The target was a type II toxin-antitoxin system HicB family antitoxin from Chitinophagaceae, possibly a single domain of it.

Target sequence: MTTEKFQLTGIFVQDPDSKGFTAFFAQLPNIIAEGDTEEDATINLIHTVQAVFEHQKDVQVKSFTPDKNIITKPFNLSFA

Starting nanobody, numbered sequentially along the chain: EVQLVESGGGLVQAGGSLRLSCVASGIIKDMKFMAWYRQPPGNERDWVATIYKGNIVYADSVKGRFTVSRDNAKNTLYLQMNSLEPEDTATYYCWDHGNMIWGQGTLVTVSS

All structures and binding changes described here were computed, not measured.

The first variant, with the starting design as the reference, was F33->W in the binder's CDR1. F33 lay against target T22, F24 and I32. The predicted effect was reduced target engagement. No reliable pose emerged, so it was only a guess that the larger ring crowded this patch.

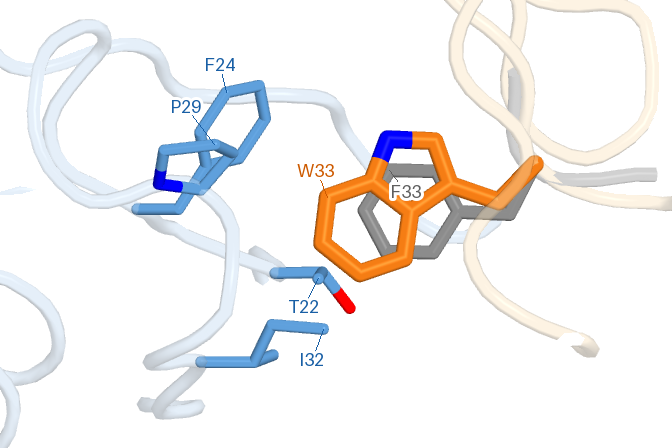
F33->W overlaid on the reference pose by target T22, F24, P29 and I32, with the old side chain gray, the new one orange and target residues blue. These views use one predicted model apiece and draw its polar contacts as dashes; the discussion ignores those that don't recur across predictions.

F33->A shortened the same side chain, which touched target T22, F24 and I32, to a methyl group. The modelled complex seemed more loosely bound. Its pose was also uncertain, but alanine may have left too little nonpolar surface to cover the patch.

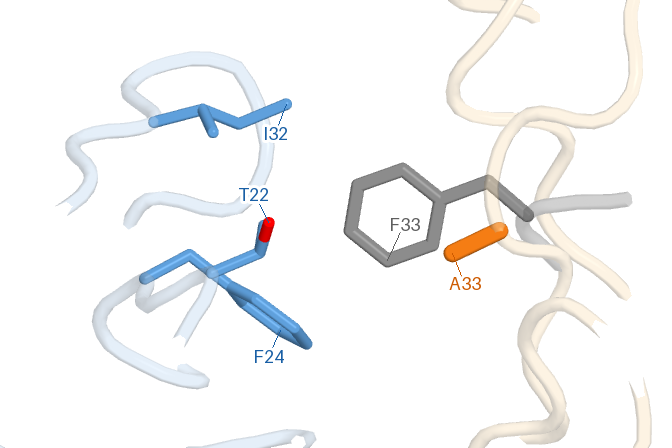
F33->A overlaid on the reference pose, with target T22, F24 and I32.

N55->Y changed a CDR2 residue that hydrogen-bonded to the backbone of target Q14. The prediction made it a likely setback. The variant could not be placed with confidence, though a bulky tyrosine would probably struggle to reproduce the short amide's bond.

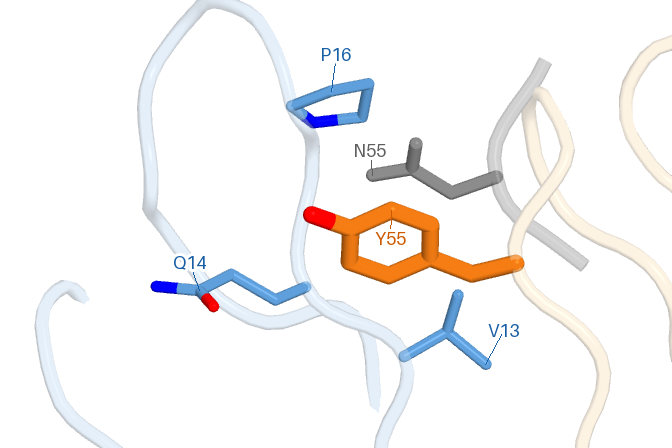
N55->Y near target V13, Q14 and P16.

K53->R, also in CDR2, replaced a lysine that rested on target D15 and P16 and formed a salt bridge with D15. The complex was predicted to bind less tightly than the reference. No dependable pose was available to explain this. Arginine kept the positive charge, so its length or broader tip may have mattered.

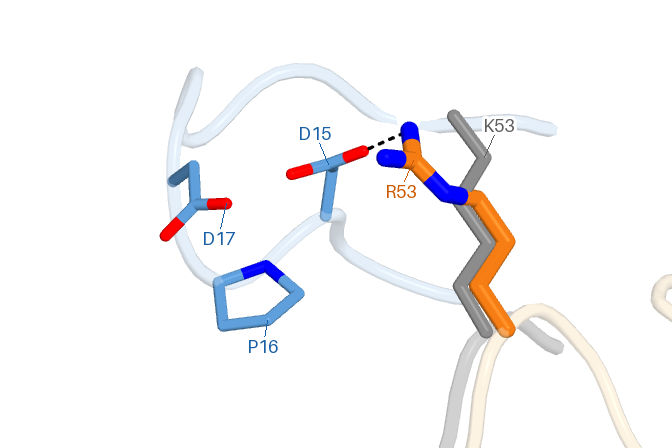
K53->R near target D15, P16 and D17.

Y52->L replaced a CDR2 tyrosine that contacted target V13, D15 and T22 and hydrogen-bonded to the last two. This pushed predicted binding upward, and the variant became the reference. L52 kept V13 and D15 without the hydrogen bonds, while binder N55 gained contact with target P16. A smaller nonpolar side chain may have let the loop settle more comfortably.

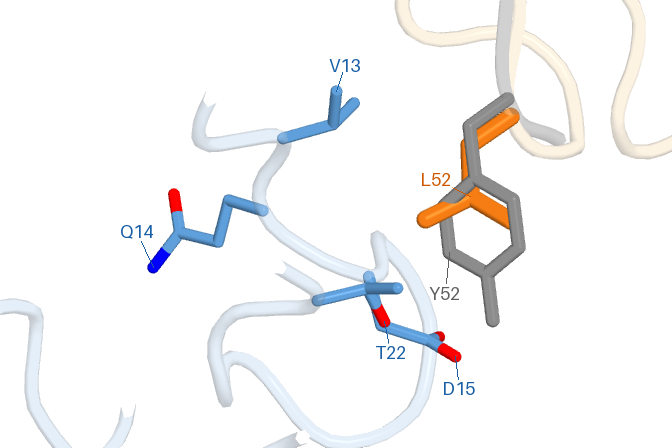
Y52->L with target V13, Q14, D15 and T22.

F33->L was made with L52 in place, where F33 still touched target T22, F24 and I32. Predicted affinity climbed, and the replacement was carried forward. L33 touched only I32, so added contact did not explain the gain. Together with the tryptophan and alanine results, this suggested a preference for a medium-sized nonpolar residue, although those variants had carried Y52.

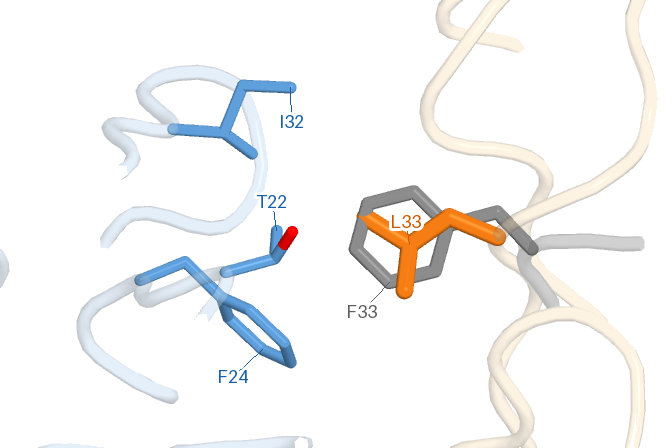
F33->L with target T22, F24 and I32.

N55->I replaced the asparagine that now both bonded to the backbone of target Q14 and leaned on P16. Computed target engagement was greatly reduced relative to the reference. The pose was unresolved, but isoleucine's side chain cannot form hydrogen bonds. As with tyrosine, losing the amide was a plausible cause.

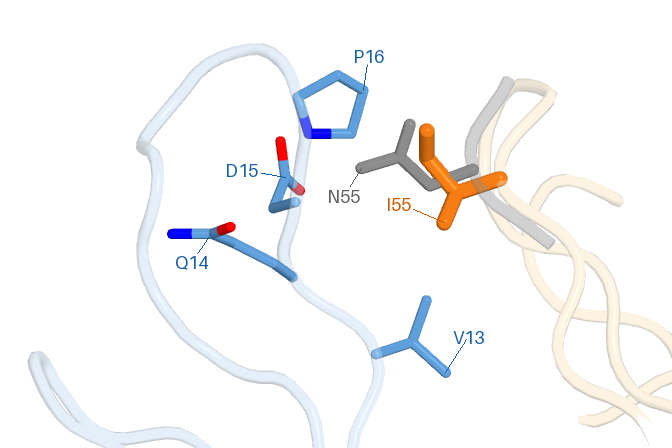
N55->I near target V13, Q14, D15 and P16.

L52->P put proline in place of the leucine lying on target V13 and D15. The modelled complex seemed far more loosely bound, and no trustworthy pose was found. Proline restricts the backbone and lacks an amide hydrogen, so it may have distorted CDR2.

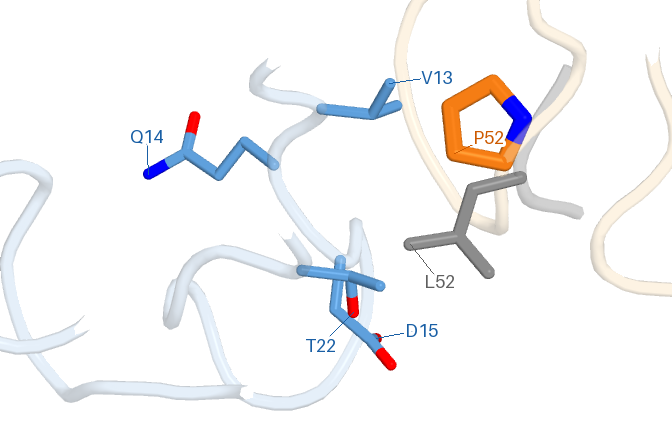
L52->P overlaid on the reference pose, with target V13, Q14, D15 and T22.

T50->M lengthened a CDR2 residue that sat against target V13 and F24. This was predicted to be a major setback. The variant had no clear placement on the target. One possibility was that the space beside these strand residues admitted a short threonine but not a long methionine.

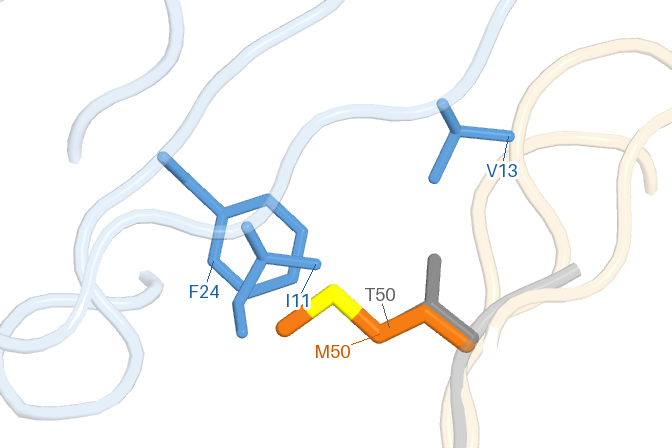
T50->M overlaid on the reference pose, with target I11, V13 and F24.

V57->L added a carbon to the CDR2 valine that touched target V13. The complex was expected to bind much less tightly than the reference. L57 still reached V13, but binder L33 lost target I32 and binder N55 lost target P16. The extra length may have nudged the nanobody out of position.

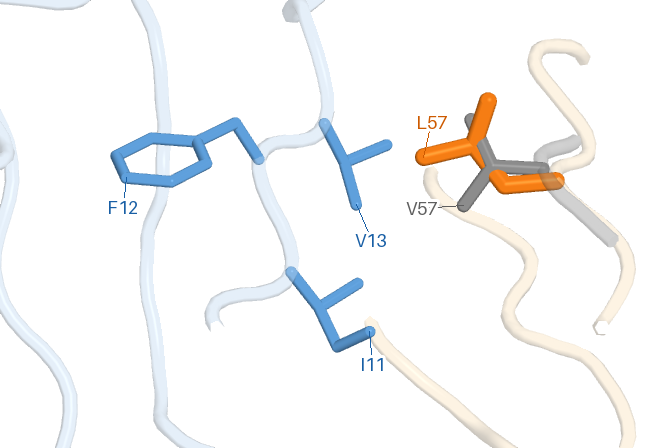
V57->L with target I11, F12 and V13.

L52->Y restored the original tyrosine, now alongside L33, in place of the leucine touching target V13 and D15. This moved predicted binding downward. Y52 regained T22 and a hydrogen bond to D15, yet leucine was preferred with either residue at binder position 33. The polar contact perhaps did not repay the cost of accommodating the ring and shedding water.

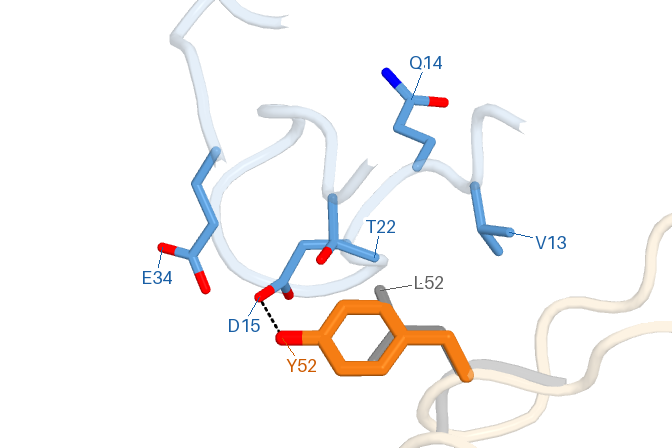
L52->Y with target V13, Q14, D15, T22 and E34.

H97->F changed a CDR3 histidine that lay on target F24, P29 and I32 and hydrogen-bonded to the P29 backbone. Modelled affinity rose, making this variant the reference. F97 gave up the bond but kept the same neighbors, and binder framework residue W47 gained contact with target F24. A fully nonpolar ring probably suited this hydrophobic patch better.

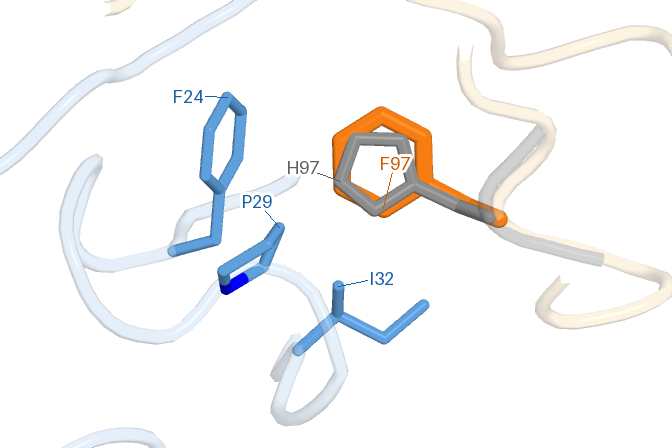
H97->F with target F24, P29 and I32.

F97->S exchanged that ring, seated on target F24, P29 and I32, for a small polar side chain. Predicted engagement fell sharply. S97 only grazed I32, and binder W47 lost target F24. Binder L33 picked up target T22 and F24, but this apparently could not make up for the missing ring.

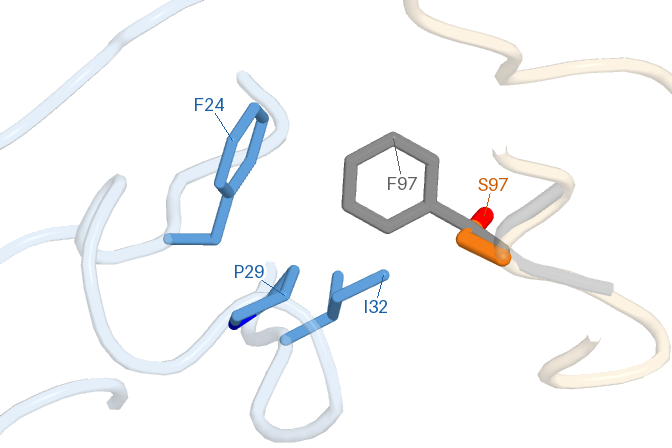
F97->S with target F24, P29 and I32.

W95->R replaced the CDR3 tryptophan that covered target P29 and N30. The computed complex appeared much more loosely bound. R95 still touched P29 and formed hydrogen bonds to its backbone and to N30. Those bonds were probably a poor trade for a broad aromatic face against the proline, especially with a charge to accommodate.

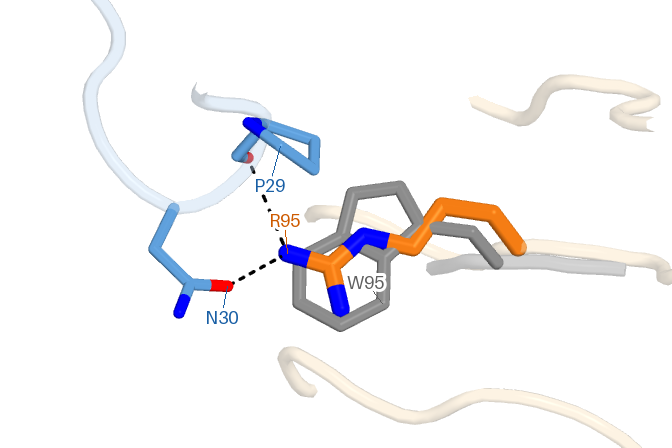
W95->R with target P29 and N30.

V57->H put a polar ring where valine met target V13. The prediction marked it as a large setback. H57 lost V13 and merely brushed target I11 and F12. Like the leucine variant, it suggested that this spot had little tolerance for anything bigger than valine.

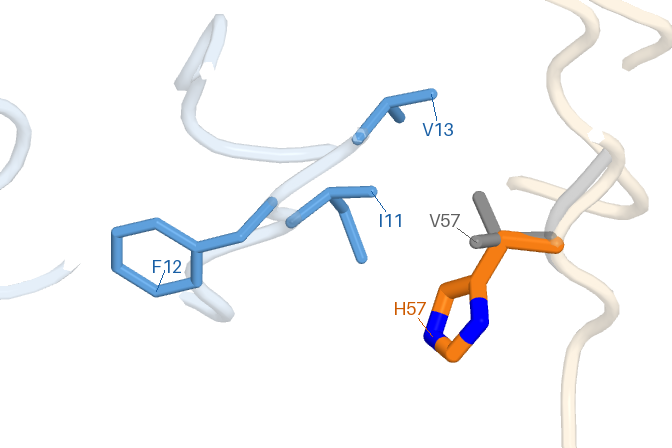
V57->H with target I11, F12 and V13.

F97->L substituted an aliphatic side chain for the ring on target F24, P29 and I32. The complex was predicted to bind far less tightly than the reference. L97 held F24 and I32 but lost P29, which both histidine and phenylalanine had reached. Hydrophobicity alone seemed insufficient without a flat ring to span the patch.

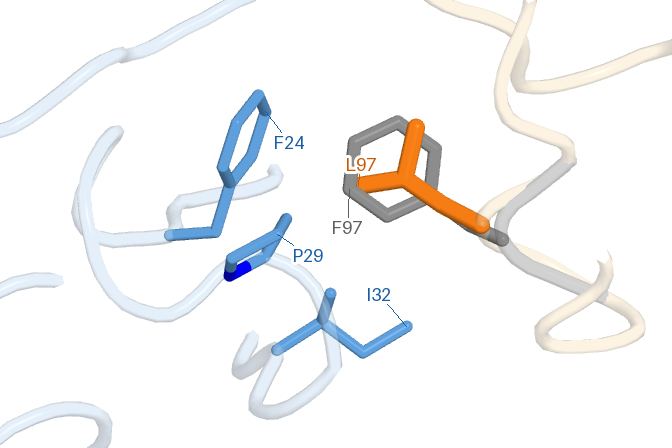
F97->L with target F24, P29 and I32.

M100->T shortened a CDR3 residue that touched target N30. Predicted binding stayed about where it was, and the reference kept M100. T100 made no consistent contact with the target, suggesting that the methionine's contact contributed little.

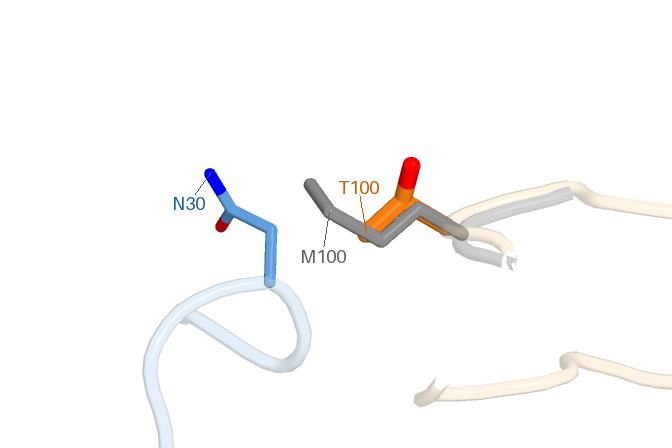
M100->T near target N30.

The best design carried F33->L + Y52->L + H97->F. It was predicted to bind far better than the starting nanobody, with moderate confidence in the modelled interface.

Final sequence: EVQLVESGGGLVQAGGSLRLSCVASGIIKDMKLMAWYRQPPGNERDWVATILKGNIVYADSVKGRFTVSRDNAKNTLYLQMNSLEPEDTATYYCWDFGNMIWGQGTLVTVSS

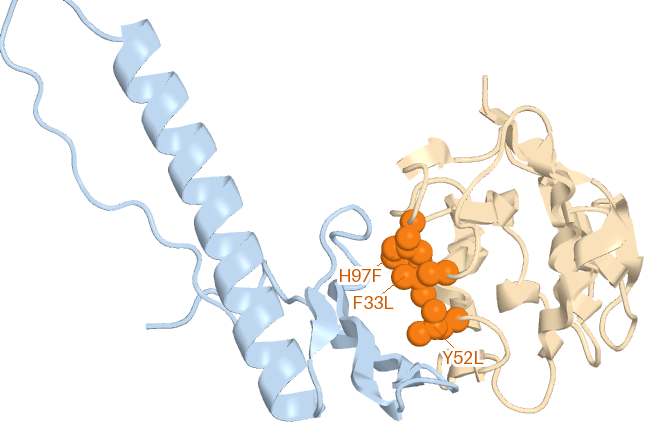
The whole final complex, with the target pale blue, the binder pale orange and the side chains that differ from the start as orange spheres.

Overall, the predictions favored aromatic cover for the target surface formed by F24, P29, N30 and I32, supplied by binder F97 and W95. Framework residues completed that face, although none was varied: Y37 bonded to the backbone of target A26 and touched P29, W47 lay on target I11, F24 and A26, and W102 met target P29. Leucine was preferred at binder position 33, even though it had no steady contact in the final model, while position 100 tolerated threonine.

Around target V13 and F24, the predictions favored compact side chains at binder T50, L52 and V57. Along target Q14 to D17, they favored the binder's N55 amide for the Q14 backbone and K53 for salt bridges to D15 and D17. They disfavored extra bulk at 33, 50 and 57, alanine at 33, proline at 52, arginine at 53 or 95, tyrosine or isoleucine at 55, and losing the ring at 97. At 52 and 97, a well-fitting nonpolar side chain was predicted to be worth more than the hydrogen bonds it displaced.